# Nanobody mutations at the interface with a RUN domain

The target is the RUN domain of human Pleckstrin homology domain-containing family M member 2.

Target sequence: RNHDKVLQRLCEHLDHALLYGLQDLSSGYWVLVVHFTRREAIKQIEVLQHVATNLGRSRAWLYLALNENSLESYLRLFQENLGLLHKYYVKNALVCSHDHLTLFLTLVSGLEFIRFELDLDAP

Starting nanobody binder, numbered sequentially rather than by an antibody scheme: EVQLVESGGGLVQPGGSLTLSCAASGFTFSIYDMAWYRQAPGKKRELVAYIYTSGGTNYMKSVKGRFTISRDNAKNSVYLQMNSLRAEDTAVYYCAAEEFFRLREYWGQGTLVTVSS

Modelled complex:
């Protein structure tokens, strides 16, 4: 349906922005976000049977953050922790640019009125 | 049943080019993201290139500028154009598919690429 296509394009843009400038694409942004993510959520993602790669775990994390309406909070943590981001991202990555990250935050703040019910472990 | 069949692997000299193809069946191709992974002996499988349903792409750092992923939804196929091949590109290359919301990954059987002088 049209809602599913709009949601898919939104999630693709978010995923693409988070992947941009990673030093190791195979790791995804999972290796960064575990530093900020509560232990119970990390465990939930790590036991997903159909998710075999860190790229897949990165997306599971993104879906969880959207479902919990917590993505904005994480992006603010990125702004406060650029030293850690530089361990995983090149200097010109989108998430390492204050101006681009601020624009990203503006987009994400508009999502607070959208109810996300993304399935992390659909067959 | 989802099926992914890779082809186009072979022996090529350093500096050469090769095109890999992956023919997909058993699902609505246009709503699946597609990827190429590779695995060299004794190494872990690594993501080489990724293409969203929208056509956006991501590449691993060592192949960016040399490899191009593309898709043809009319032919249910994804391609990897590999140029300026190096010995370190020698690996079994795997086609993978993921429906974005389901996070389930489907894999092909792989095609061997050997870059040797």

All structures and binding outcomes here are computer predictions, not laboratory measurements.

## Across the three CDR loops

What happens when the starting binder takes the CDR1 mutation Y32T?

Prediction: Computed binding stays about the same. Neither tyrosine nor threonine keeps a consistent contact with the target, which suggests that the ring is dispensable. Some contacts shift elsewhere, mainly around binder Phe101, to no net effect. The starting design remains the current lead.

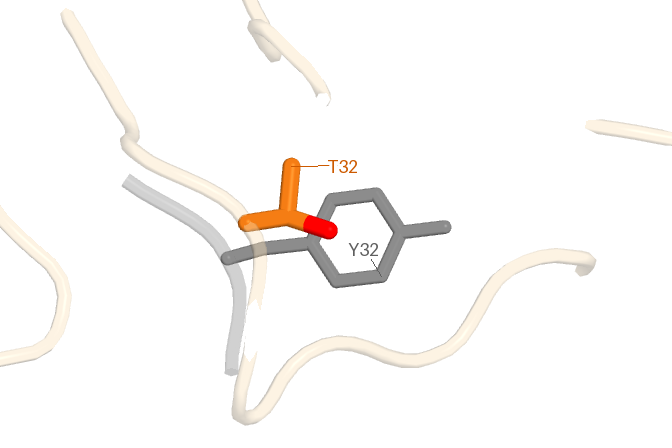
Close-up of Y32T, with the old side chain gray and the new one orange; target residues are blue in these views, though none is near enough to appear here. Here and below, any dashes link polar atoms that lie close in one sampled model; the text goes by what most predictions agree on, which may be fewer bonds.

How does F101L, in CDR3, affect binding?

Prediction: Computed binding goes up sharply, and this mutant becomes the current lead. Binder Phe101 rests against target Leu7, Gln8 and Leu118, whereas Leu101 lies along a single helix, touching Asp4, Leu7 and Gln8. A smaller hydrophobic side chain may fit this surface more comfortably. Nearby, the backbone of binder Ile31 gains a hydrogen bond to target Gln8, while binder Thr53 and Ser54 lose theirs to Gln8 and Glu12, respectively.

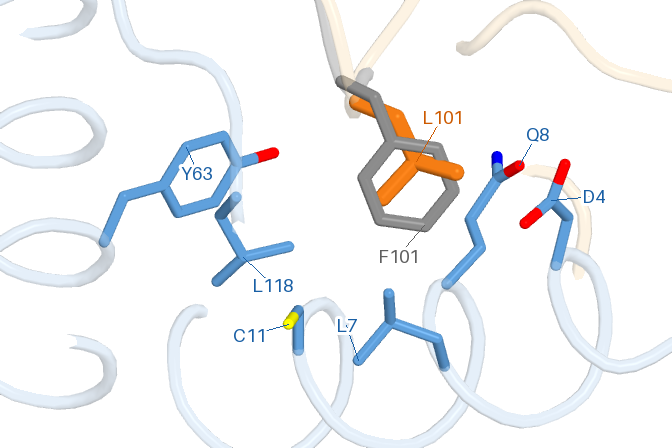
F101L beside target Asp4, Leu7, Gln8, Cys11, Tyr63 and Leu118.

What does Y50D do in CDR2?

Prediction: It is predicted to be severely deleterious and is not kept. Binder Tyr50 lies against target Leu55 and Arg59 and hydrogen-bonds to that arginine. Aspartate might seem a natural partner for arginine, but it is much shorter and lacks the ring's broad surface. The mutant cannot be placed reliably on the target, so this explanation is inferred from the tyrosine's contacts alone.

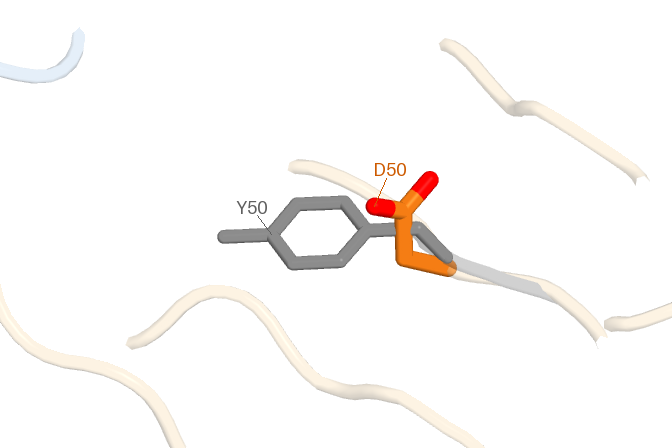
Y50D, with the earlier binder superimposed on the mutant's pose.

What follows from E98D, which shortens an acidic side chain in CDR3?

Prediction: The mutation is predicted to strengthen binding greatly, and it joins F101L in the current lead. Binder Glu98 and Asp98 both form a salt bridge with target Arg59, and binder Arg104 loses a hydrogen bond to the backbone of target Pro123. The contacts therefore do not explain the gain. Possibly the shorter side chain gives up less flexibility to make the same bridge.

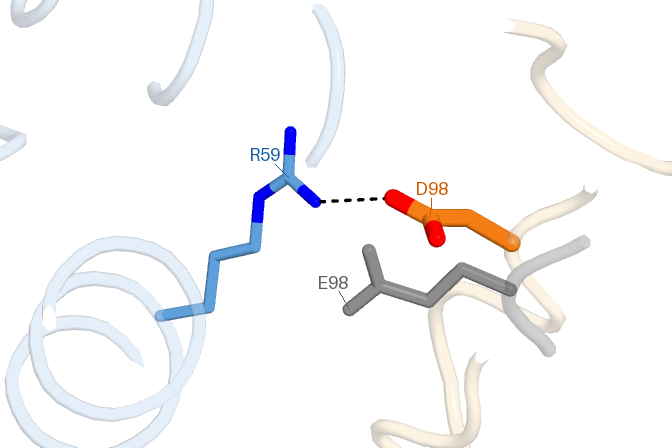
E98D with target Arg59.

## The middle of CDR3

How does the binder respond to F100M?

Prediction: The change is predicted to be neutral, so Phe100 stays. Its ring sits among target Gln8, Cys11, Glu12, Asp15, Arg59 and Tyr63. Methionine gives up the packing against Gln8 and Tyr63 but keeps the rest, along with the hydrogen bond from its backbone to Tyr63. A flexible nonpolar chain apparently fills this site about as well as the ring.

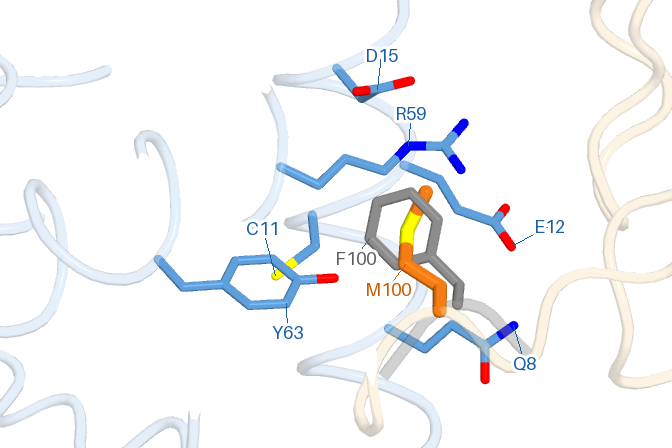
F100M among target Gln8, Cys11, Glu12, Asp15, Arg59 and Tyr63.

What about F100Y, which adds a hydroxyl to the ring?

Prediction: Computed binding goes down, and the current lead stands. Binder Tyr100 retains the phenylalanine's contacts and adds a hydrogen bond to the backbone of target Cys11. However, binder Leu103 loses contact with target Val51 and Arg59, and binder Arg104 loses its hydrogen bond to target His50. Accommodating the polar hydroxyl may disturb the loop more than the new bond repays.

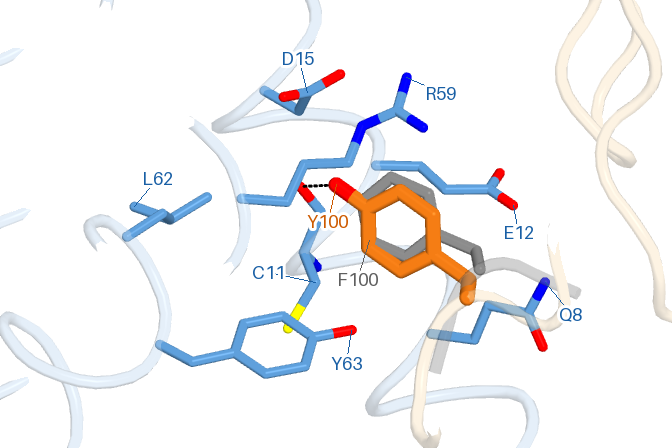
F100Y among target Gln8, Cys11, Glu12, Asp15, Arg59, Leu62 and Tyr63.

What is the effect of R102T?

Prediction: It is predicted to weaken binding, so Arg102 is retained. The binder's arginine hydrogen-bonds to the backbone of target Pro123, while threonine instead bonds through its own backbone to target His50. Among other shifts, binder Tyr50 stops packing against target Arg59, and binder Thr57 loses its backbone hydrogen bond to target His16. Arginine's long reach may help keep the whole binder seated.

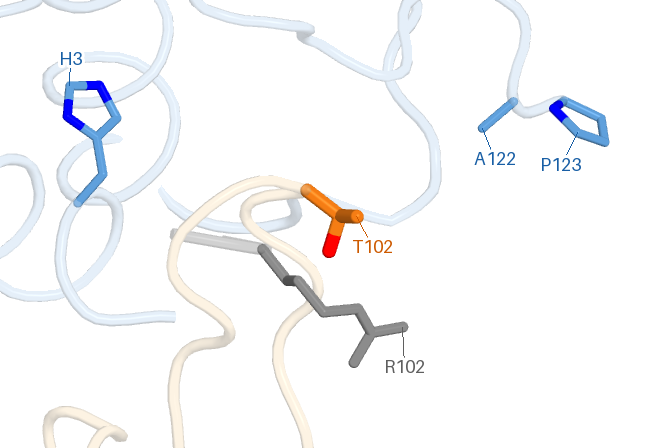
R102T with target His3, Ala122 and Pro123.

## The end of CDR2

How does the Y59M mutant fare?

Prediction: Computed binding probably goes down, and the mutation is left out. Both binder side chains only graze target Leu25. Farther away, binder Arg104 trades its hydrogen bond to target His50 for a salt bridge with Asp121. The local contacts offer no clear reason for a decline.

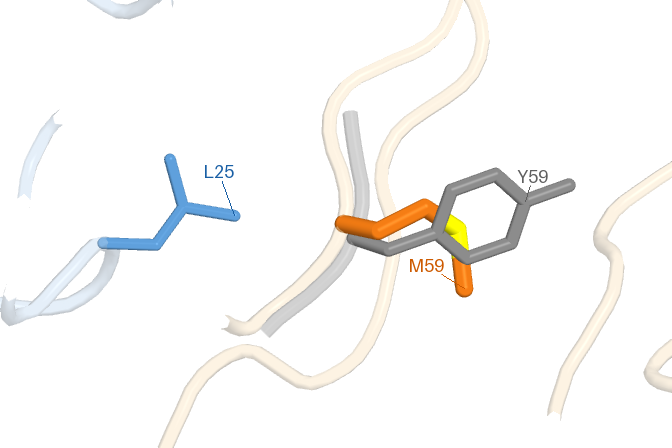
Y59M beside target Leu25.

What does N58L do at the neighboring position?

Prediction: It is predicted to be beneficial and enters the current lead alongside F101L and E98D. Binder Asn58 touches target Leu19 and Leu25, and Leu58 keeps both while also reaching His16 and Tyr20. This patch is largely aliphatic and aromatic, so a hydrophobic side chain plausibly suits it better than a polar amide of similar size.

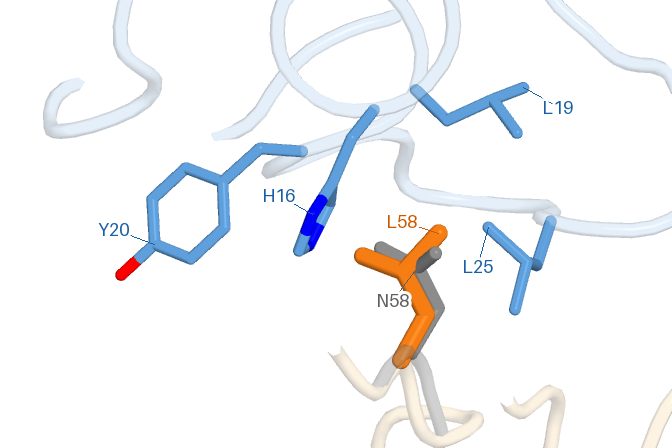
N58L with target His16, Leu19, Tyr20 and Leu25.

## CDR1 and CDR3 against the target's helices

What happens when I31D puts a negative charge in CDR1?

Prediction: Computed binding is essentially unchanged, and Ile31 stays. Either binder residue hydrogen-bonds to target Gln8 through its backbone. Aspartate adds a salt bridge with target Lys5, but binder Tyr50 loses its packing against target Leu55 and Arg59. These changes may cancel, or the bridge may be worth little in competition with water.

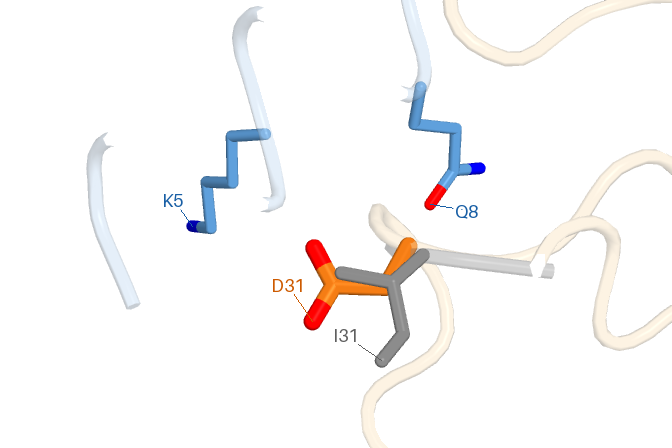
I31D with target Lys5 and Gln8.

How does the charge reversal D33K affect the interface?

Prediction: The mutation is predicted to be deleterious and is not carried forward. Binder Asp33 lies near target Glu12, another negative residue, but Lys33 lies near positive target Arg59. Binder Tyr50 also loses both its hydrogen bond and its packing with Arg59. The reversal seems to replace one repulsion with another, this time beside an arginine that several binder residues engage.

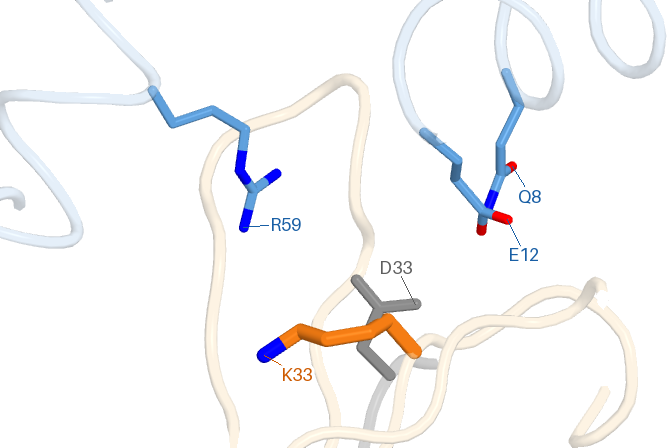
D33K with target Gln8, Glu12 and Arg59.

What happens if L101F returns phenylalanine to CDR3?

Prediction: Computed binding goes down, so the current lead keeps Leu101. Here the leucine touches target Asp4 and Gln8, while phenylalanine meets Leu7, Gln8, Cys11, Tyr63 and Leu118. Yet binder Arg102 loses its hydrogen bond to the backbone of target Pro123, and binder Arg104 loses its bond to target His50. The bulkier ring may win its broader contact at the expense of the rest of the loop.

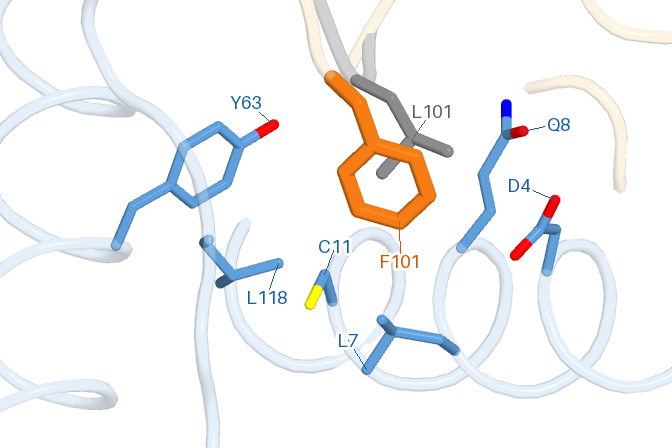
L101F beside target Asp4, Leu7, Gln8, Cys11, Tyr63 and Leu118.

What does F100M do now that the binder carries Leu58?

Prediction: Once more it is predicted to be neutral, and Phe100 remains. Binder Met100 preserves the contacts with target Cys11, Glu12, Asp15 and Arg59 and its backbone bond to Tyr63, but no longer packs against Gln8 or Tyr63. The same result in both backgrounds suggests that this position does not require an aromatic ring.

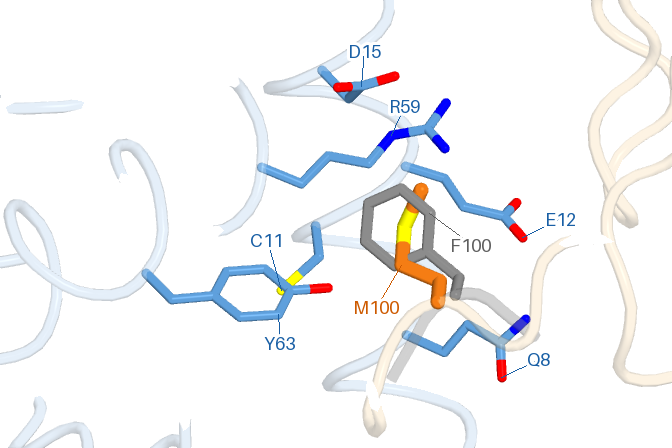
F100M with target Gln8, Cys11, Glu12, Asp15, Arg59 and Tyr63 around it.

How does I31T compare with the current lead?

Prediction: Computed binding holds level, and the mutation is not adopted. Binder Thr31 makes the same backbone hydrogen bond to target Gln8 as isoleucine, and no other contact changes. A main-chain interaction would explain why nonpolar, polar and acidic side chains all fare alike here.

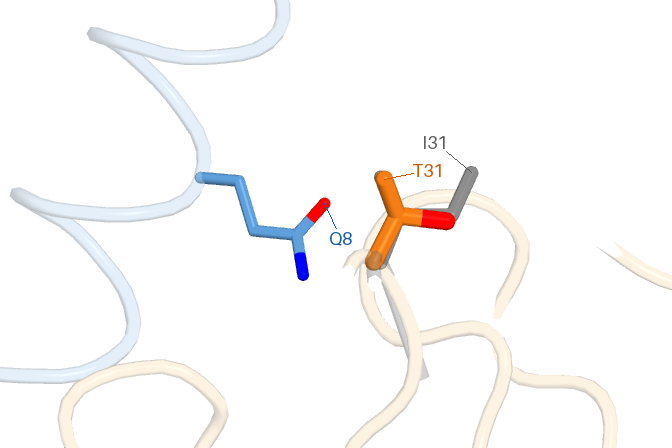
I31T beside target Gln8.

What is the effect of L101Q in CDR3?

Prediction: Glutamine is predicted to weaken binding, so leucine stays. Binder Gln101 makes a backbone hydrogen bond to target Tyr63 but loses the leucine's packing against Asp4 and Gln8. Binder Phe100 also loses touch with Gln8. Taken with the phenylalanine results, this suggests that position 101 is best served by a side chain both nonpolar and moderate in size.

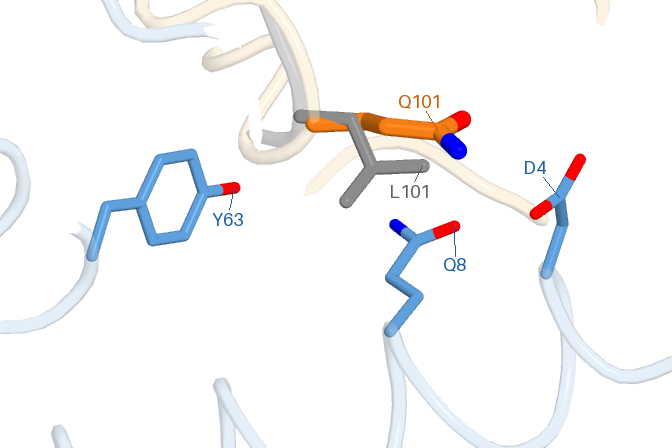
L101Q with target Asp4, Gln8 and Tyr63.

What happens with L103D, farther along CDR3?

Prediction: Computed binding goes down steeply, and the mutant is set aside. Binder Leu103 nestles among target Val51, Arg59, Ala60 and Tyr63. No dependable bound arrangement emerges with aspartate, so its contacts are unknown. The likely cost is placing a charge in a mostly nonpolar site, even with an arginine close by.

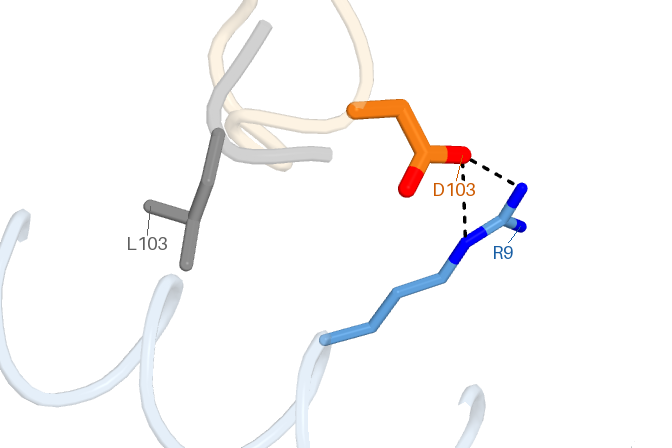
L103D with target Arg9, the earlier binder superimposed on the mutant's pose.

What does D33P do in CDR1?

Prediction: It is predicted to strengthen binding slightly, making this mutant the current lead. Proline removes the binder's negative charge beside target Glu12 and only brushes Gln8 and Glu12. Binder Thr53 gains packing and a backbone hydrogen bond with Glu12, and binder Leu101 reaches target Cys11, although binder Tyr50 loses contact with target Leu55. The benefit may come from relieving one repulsion without creating another, as lysine appears to do.

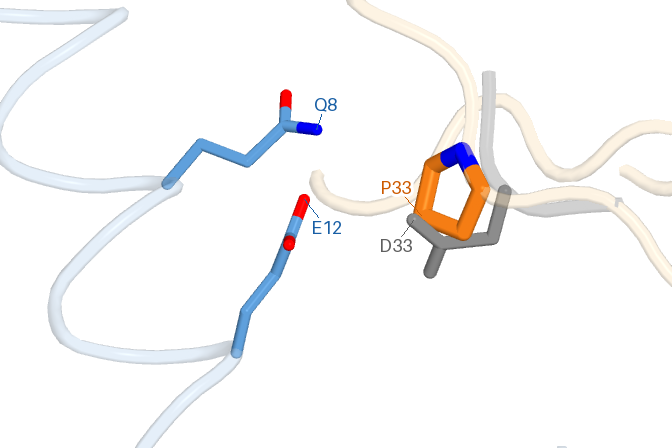
D33P with target Gln8 and Glu12.

## The whole interface

The best design overall carries D33P, N58L, E98D and F101L. Its computed binding is far above that of the starting nanobody, and its interface is predicted with confidence.

Final sequence: EVQLVESGGGLVQPGGSLTLSCAASGFTFSIYPMAWYRQAPGKKRELVAYIYTSGGTLYMKSVKGRFTISRDNAKNSVYLQMNSLRAEDTAVYYCAADEFLRLREYWGQGTLVTVSS

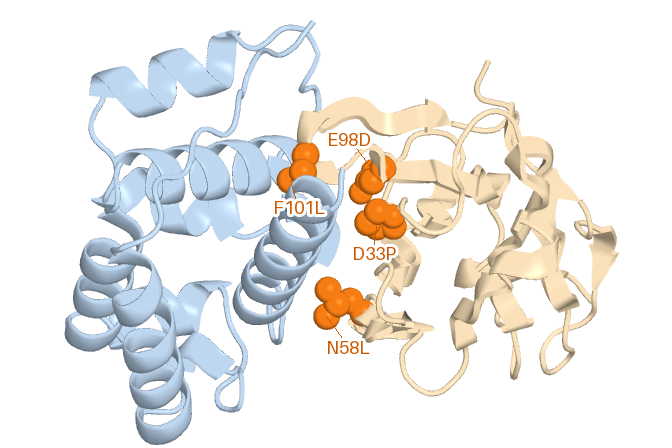
The final complex, with the target pale blue, the binder pale orange and the side chains that differ from the start as orange spheres.

The predictions favor a binder that surrounds target Arg59 with a hydrogen-bonding tyrosine at position 50, a short acidic side chain at 98, phenylalanine or methionine at 100, and leucine at 103. They also favor leucine at 101 against the helix bearing target Gln8, leucine at 58 on the patch around target Leu19 and Leu25, and arginine at 102 reaching target Pro123. Binder Leu47, Tyr52, Thr53, Thr57 and Arg104 add modelled contacts, though no mutant tests them.

Binder positions 31 and 32 tolerate the substitutions tried, while at 33, near opposite target charges, uncharged proline has a small edge over aspartate. The predictions argue against aspartate at 50 or 103, lysine at 33, tyrosine at 100, phenylalanine or glutamine at 101, threonine at 102 and probably methionine at 59.